# Side-chain swaps in a minibinder against a CaMKII association-domain protein

The target is a Cytophagales protein containing a calcium/calmodulin-dependent protein kinase II association domain.

Target sequence: MKIVLLGVAVWLGTVTGSLAQSDQEAIKQVLRDETEGFFKRDKARWAGAWAHKPYVHFAANLYGGDFMLIKGWNNLEKQFANQFKSSKLTDKVTVQNANYTIHQNGSMAFVTYDQTLLDSHGKTTSKESRVLEKLDGRWKIINVVALTNLKDFGLAQQAK

Starting minibinder: KVKLDATPLDKDTVLLKISITNDDDDEDNPDIEFYSRISKKEYEEMAKNDPALLKMMKKLERMAEKSENAAGAFKLSLALQVLVRVYLERNR

Predicted complex (target, then binder):
């Protein structure tokens, strides 16, 4: 009985510490699932990384210095839908996320990181800002700001 | 519902704003906003005729097919889908 109680207390302390580290690793994995899922044409993996809520928000610079904002999961899913039907992303894309800063407060997390996308034609770099919410025990993206280095679009930004 | 606005930047260039609002939503709070610097001539042509809009859409499609990398292709396709929504609304 005493050994079981001591084991439970030690286990609870270890589990609590593991849950804090597990949250950071779970958050990083969700961020990878979003980007890797997208480029691998895995709609379920990509969609599973997002909260399916009317308050999600996406903002990004685009080709040529254009920029775009999308509110709501239904709009985001519709806007991205053709990417999962298109064969244009046939190249293998390697996703490298680095230099994470994670600020977690309860069921909310604010994350910034560097992203590098590598394919056979070169690399694209961006500064990423993400907000996540823990919903039903799982971390989900609710906000994306993706600032791609316009230099990585190459000279094509001027052809527009 | 789709709305196009142009704000002058200089004598030859405008800031195009395309706002997309779901049928049930307030026009003053669009669900999708797209911003682009384009020539005043390009704006005037695409705003008044579908052949000019379709030409721009075909240009973006070809640029996305020839894009240097996957991220560039994706971002060109997002811009193209906005123009597709403009075309569909004008021809519903």
């Amino acid at each position: 009985m005493k050994i079981v109680l001591l084991g439970v207390a030690v286990w609870l302390g270890t589990v609590t510490g593991s849950l804090a580290q597990s949250d950071q690793e779970a958050i990083k994995q969700v961020l990878r699932d979003e980007t890797e899922g997208f480029f691998k044409r895995d709609k379920a993996r990509w969609a599973g990384a997002w909260a399916h809520k009317p308050y999600v928000h996406f903002a990004a610079n685009l080709y040529g210095g254009d920029f775009m904002l999308i509110k709501g999961w239904n709009n985001l899913e519709k806007q991205f839908a053709n990417q999962f039907k298109s064969s244009k992303l046939t190249d293998k894309v390697t996703v490298q996320n680095a230099n994470y800063t994670i600020h977690q407060n309860g069921s909310m997390a604010f994350v910034t990181y560097d992203q590098t996308l590598l394919d056979s034609h070169g690399k694209t770099t961006s500064k990423e800002s993400r907000v996540l919410e823990k919903l039903d025990g799982r971390w989900k993206i609710i906000n994306v700001v993706a600032l791609t280095n316009l230099k990585d679009f190459g000279l094509a930004q001027q052809a527009k | 519902k789709v709305k196009l606005d142009a704000t002058p930047l200089d004598k030859d260039t405008v800031l195009l704003k395309i706002s997309i609002t779901n049928d049930d939503d307030d026009e003053d709070n669009p669900d999708i906003e797209f911003y682009s610097r384009i020539s005043k001539k390009e704006y005037e042509e695409m705003a008044k005729n579908d052949p000019a809009l379709l030409k721009m859409m075909k240009k973006l499609e070809r640029m996305a097919e020839k894009s240097e990398n996957a991220a560039g292709a994706f971002k060109l396709s997002l811009a193209l889908q906005v123009l597709v929504r403009v075309y569909l609304e004008r021809n519903r």

Every structure and binding effect described here is predicted by computation, not measured.

## 1. Y35L

Binder Tyr35 pairs its backbone with target Phe67 and rests against Phe67 and Leu69. Can leucine do the same job?

The candidate ranks lower than the starting design, which remains the reference. The backbone pairing survives but the Leu69 contact goes, suggesting that leucine lacks the ring's reach.

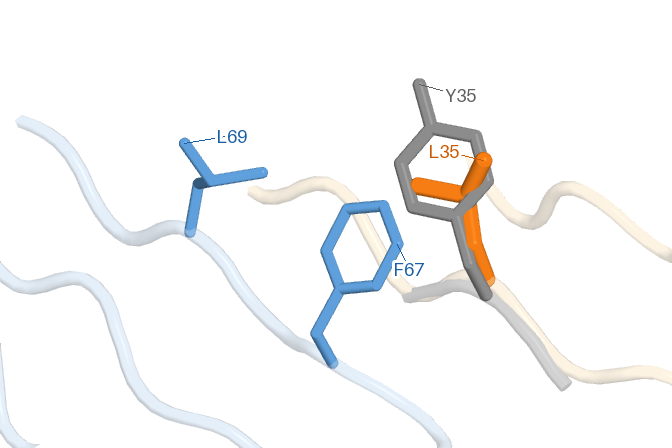
Y35L beside target Phe67 and Leu69, with the old side chain gray, the new one orange and target residues blue. Dashes in these pictures mark polar contacts in a single prediction; the discussion ignores those that don't recur across predictions.

## 2. E68D

Binder Glu68, in a loop, only grazes the target around His121 and Phe153. What does a shorter acid do?

It ranks higher, and E68D enters the reference. Asp68 lies against target His121 and hydrogen-bonds to it, probably because the shorter chain positions its carboxylate better.

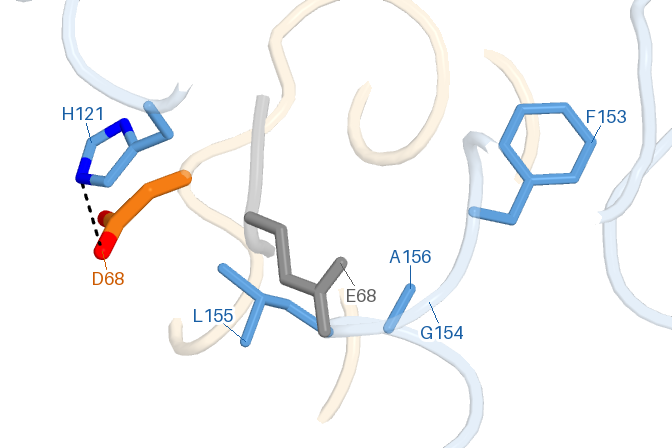
E68D near target His121 and Phe153.

## 3. I32V

On the binder's pairing strand, Ile32 touches target Ile70 and Asn75. Does one methyl group matter?

Here the swap ranks lower. Valine keeps Ile70 but loses Asn75, which may account for the drop.

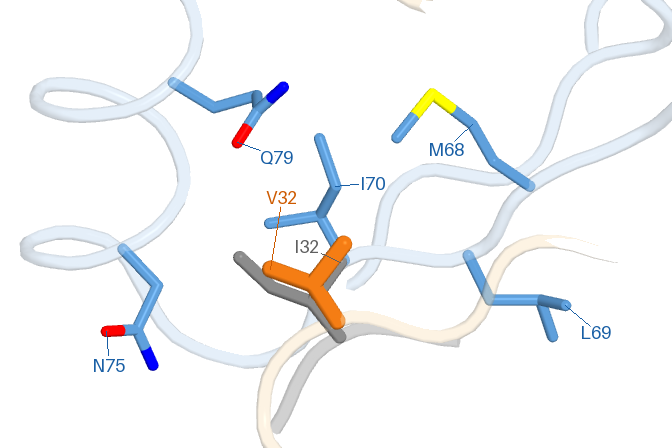
I32V with target Ile70 and Asn75.

## 4. A71M

Binder Ala71, in the third helix, touches target Thr124. Is there room for methionine?

The candidate ranks higher and becomes the reference. Met71 keeps Thr124 and reaches target Phe39 and Leu117, apparently filling hydrophobic space that alanine leaves empty.

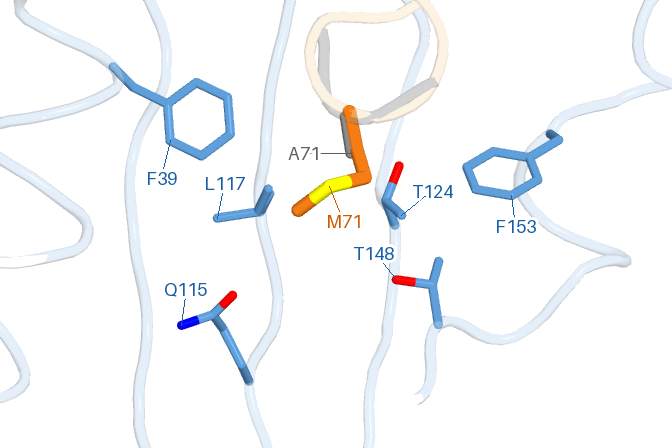
A71M among target Phe39, Leu117 and Thr124.

## 5. I32V/Q81G

Binder Ile32 now meets target Ile70 and Gln79, while binder Gln81 hydrogen-bonds to target Asn82. What if both shrink?

The pair ranks about level with the reference and is not kept. Valine holds the same neighbors and glycine makes no lasting contact. The Asn82 bond looks dispensable, though the swaps could offset each other.

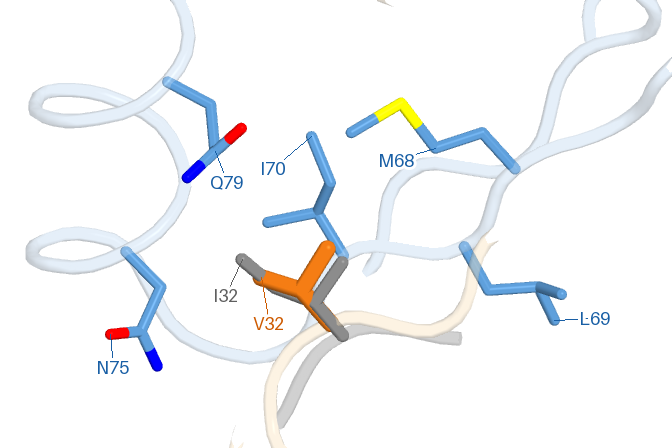
I32V, from the I32V/Q81G candidate, near target Ile70 and Gln79.

## 6. S67T

Binder Ser67 just brushes target Leu89. Will an added methyl group register?

The ranking hardly moves, and serine stays. Threonine only skims target Lys88, so this loop position seems peripheral.

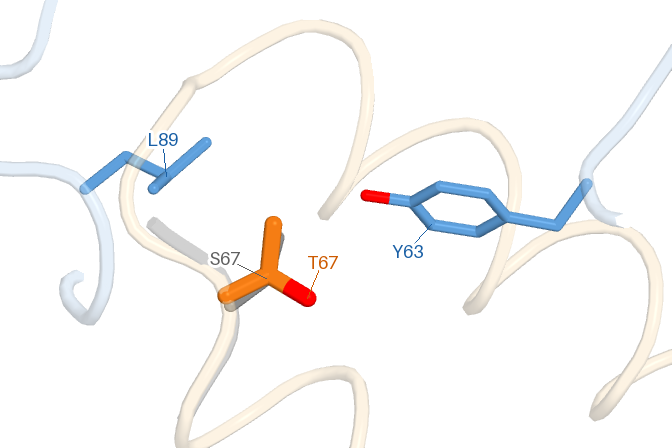
S67T near target Tyr63 and Leu89.

## 7. F34M

Binder Phe34 lies against target Leu62, Asp66 and Met68. How does a flexible nonpolar chain compare with the ring?

They rank about equally, and phenylalanine stays. Met34 retains only Leu62, so covering that leucine with a hydrophobic group may be what matters most.

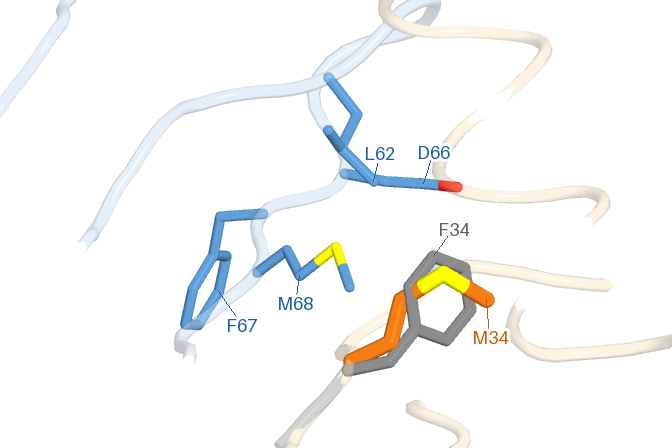
F34M facing target Leu62, Asp66 and Met68.

## 8. K75I

Binder Lys75 hydrogen-bonds to target Thr148 and to Asn61, including its backbone, while lying along Leu62 and Phe153. What happens with a purely nonpolar side chain?

This candidate ranks far lower. Ile75 touches target Leu62 and Tyr63 but forms none of those bonds, and binder Asn69 loses its bond to the target Asp152 backbone. The site appears to need lysine's amino tip as well as its carbon chain.

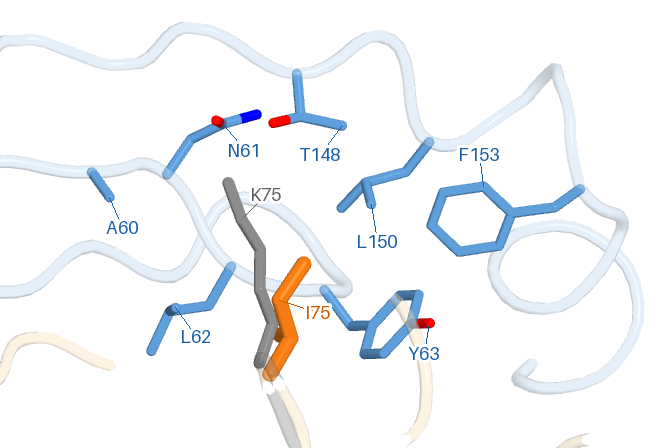
K75I among target Asn61, Leu62, Tyr63, Thr148 and Phe153.

## 9. N69V/Q81Y

Binder Asn69 bonds to the backbone of target Asp152, and binder Gln81 to target Asn82. How does the design fare with both amides replaced?

It ranks far lower, with no reliable placement on the target. Lost hydrogen bonds or awkward bulk could be responsible, but neither swap can be singled out.

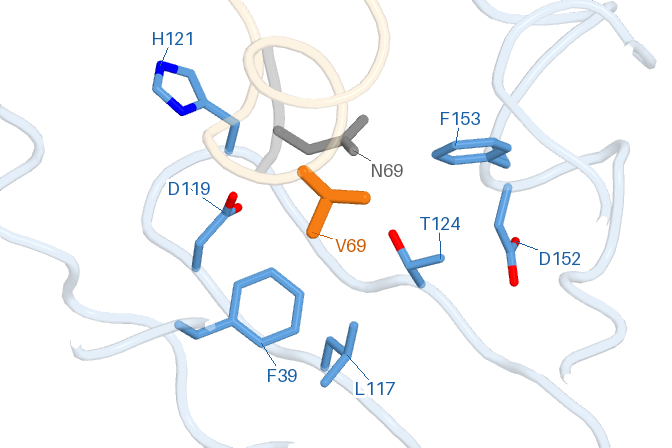
N69V, from the N69V/Q81Y candidate, near target His121, Thr124 and Asp152.

## 10. N69Y

Now binder Asn69, bonded to the target Asp152 backbone, changes alone. Can tyrosine stand in?

The result ranks lower. Tyr69 leans on target His121 and Gly122 without making that bond. A compact hydrogen-bonding group likely suits this loop better than a ring.

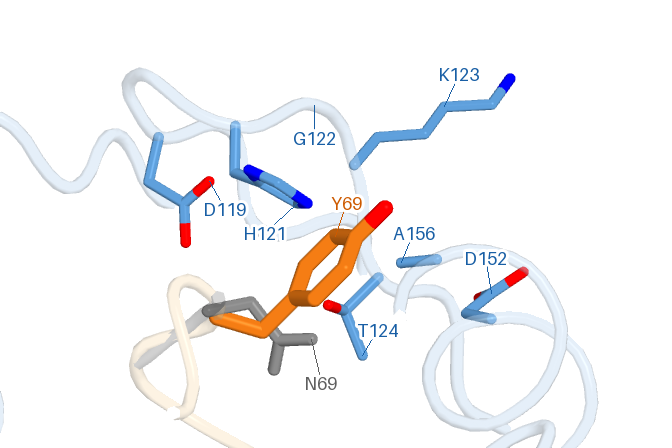
N69Y beside target His121, Gly122 and Asp152.

## 11. K75E

Binder Lys75 donates hydrogen bonds to target Asn61 and Thr148. What if its charge is reversed?

Glutamate ranks far lower. It touches target Leu62, Tyr63 and Phe153 and bonds to the Tyr63 backbone, but the Asn61 and Thr148 bonds disappear. Like isoleucine, a carboxylate cannot donate hydrogen bonds, which plausibly explains both results.

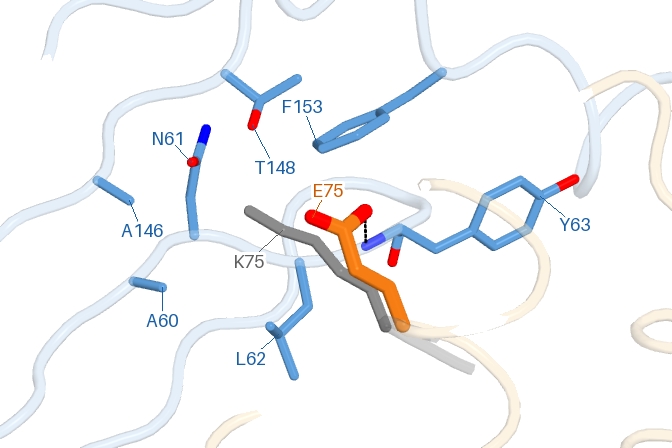
K75E among target Asn61, Tyr63, Thr148 and Phe153.

## 12. D68L

In the current reference, binder Asp68 sits against target His121. How does a nonpolar residue of similar size fare?

It ranks much the same, so aspartate remains. Leu68 turns to target Gly154 and Leu155, perhaps trading one useful contact for another. An acid does not seem essential here.

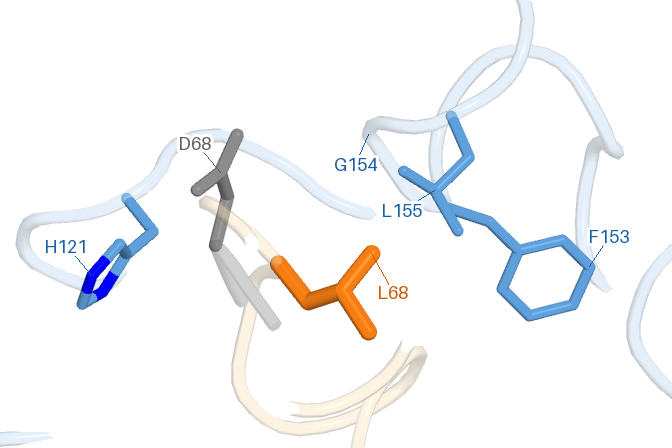
D68L near target His121, Gly154 and Leu155.

## 13. G72L/S77R

In the binder's third helix, Gly72 scarcely reaches target Phe153, and Ser77 scarcely reaches target Gln83. What do larger side chains bring?

Together they rank higher, and both join the reference. Leu72 nestles against target Tyr63, Phe153 and Ala156, while Arg77 lies along Gln83. Binder Phe74 gains a backbone bond to Gln83, though binder Lys75 loses its bond to the Asn61 side chain. Added packing and leucine's preference for helices could both help, but the credit cannot be divided between the swaps.

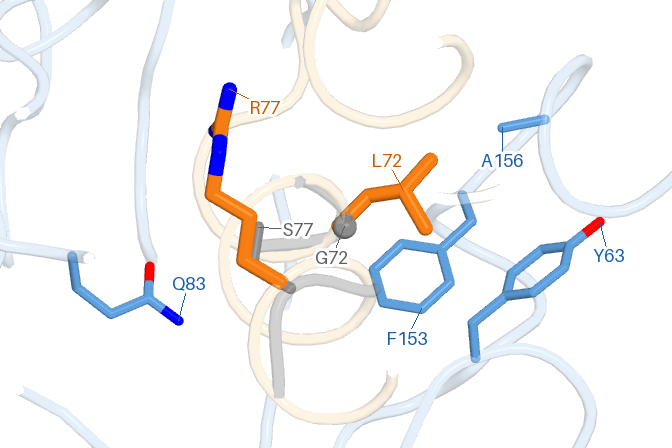
G72L/S77R with target Tyr63, Gln83, Phe153 and Ala156.

## 14. F34K

Binder Phe34 covers target Leu62 and Met68 and also touches Asp66. Could lysine make use of that acid?

The candidate ranks far lower, and no dependable complex is predicted. Since methionine is tolerated, the likely problem is a charge placed against hydrophobic side chains.

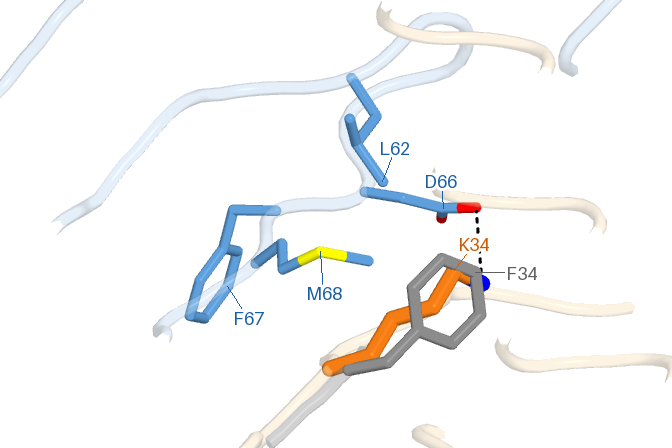
F34K facing target Leu62, Asp66 and Met68.

## 15. I32V

Binder Ile32 still contacts target Ile70 and Gln79. What does valine alone do in this reference?

It ranks about the same and is not adopted. Both contacts persist, while binder Glu65 exchanges a backbone bond to target Lys88 for a salt bridge. Unlike in candidate 3, valine loses no neighbor, so its cost seems to depend on the surrounding design.

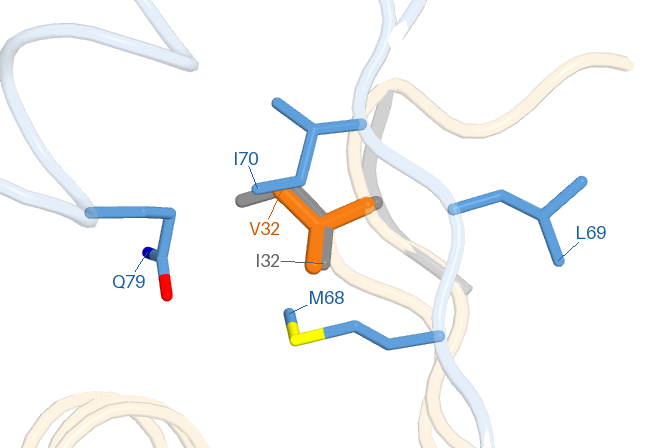
I32V beside target Ile70 and Gln79.

## 16. N29L

Binder Asn29, in the loop before the pairing strand, hydrogen-bonds to target Lys71. Can similarly sized leucine take its place?

The swap ranks far lower, leaving the binding arrangement uncertain. Leucine cannot make that bond and may also alter the loop's shape, but without trustworthy contacts the cause stays open.

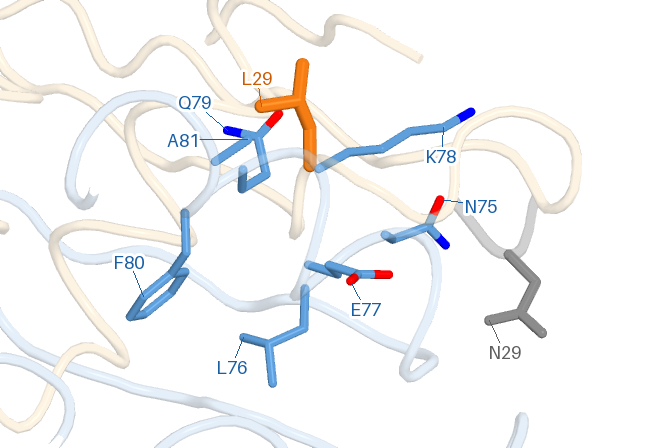
N29L laid onto the earlier design's pose, near target Asn75, Lys78 and Gln79.

## 17. I32L/V82E

Binder Ile32 rests on target Ile70 and Gln79, and binder Val82 lightly touches target Met68 and Gln79. What follows from reshaping one and charging the other?

The combination ranks far lower and yields no convincing pose. Leucine may fit the strand less well, or glutamate may be unwelcome beside Met68; neither swap is tested alone.

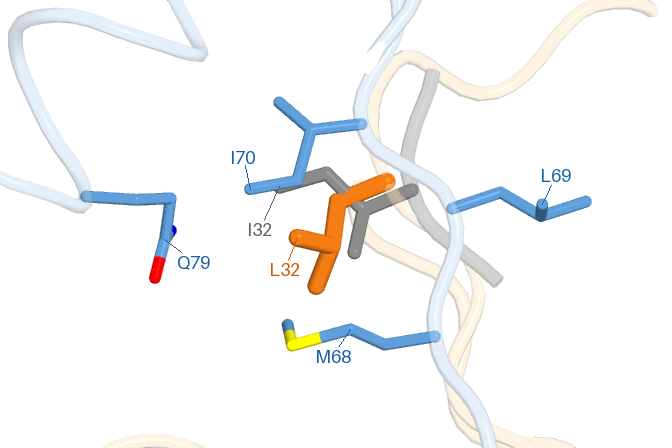
I32L, from the I32L/V82E candidate, near target Ile70 and Gln79.

## What the target wants

The best design is candidate 13, carrying E68D/A71M/G72L/S77R. It ranks far higher than the start, and its interface is predicted with confidence.

Final minibinder: KVKLDATPLDKDTVLLKISITNDDDDEDNPDIEFYSRISKKEYEEMAKNDPALLKMMKKLERMAEKSDNAMLAFKLRLALQVLVRVYLERNR

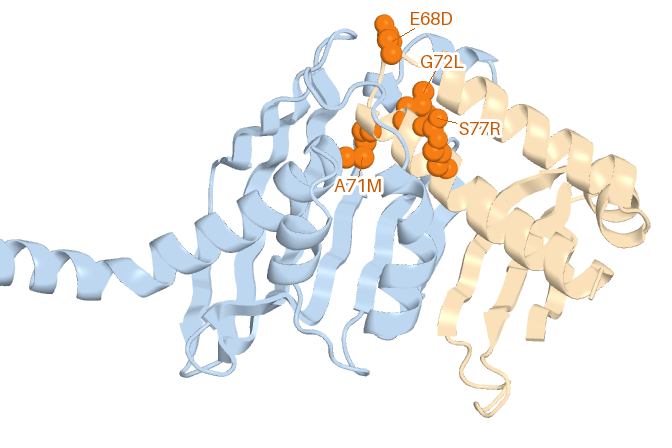
The final complex, with the target pale blue, the binder pale orange and side chains that differ from the start shown as orange spheres.

The predictions favor a strand and a helix working together. Binder Asp31, Glu33 and Tyr35 pair their backbones with target Lys71, Leu69 and Phe67. Along that strand, position 35 prefers tyrosine to leucine, 34 wants a hydrophobic residue such as phenylalanine or methionine, and 32 does best with isoleucine, though valine is sometimes tolerated.

On the binder helix, they favor methionine at 71, reaching target Phe39 and Leu117, and the combination of Leu72 against target Tyr63 and Phe153 with Arg77 along target Gln83. Binder Phe74 and Leu78, never swapped, add hydrophobic contact around target Phe80.

The polar positions are selective. Binder Lys75 supplies a long hydrogen-bond donor for target Thr148 and the Asn61 backbone. Binder Asn29 bonds to target Lys71, and binder Asn69, in the final model, to target His121 and Thr124. Binder positions 67 and 68 are more forgiving, with aspartate or leucine both serving at 68.

For predicted binding, avoid isoleucine or glutamate at binder position 75, lysine at 34, leucine at 29 and tyrosine at 69, along with the pairs N69V/Q81Y and I32L/V82E.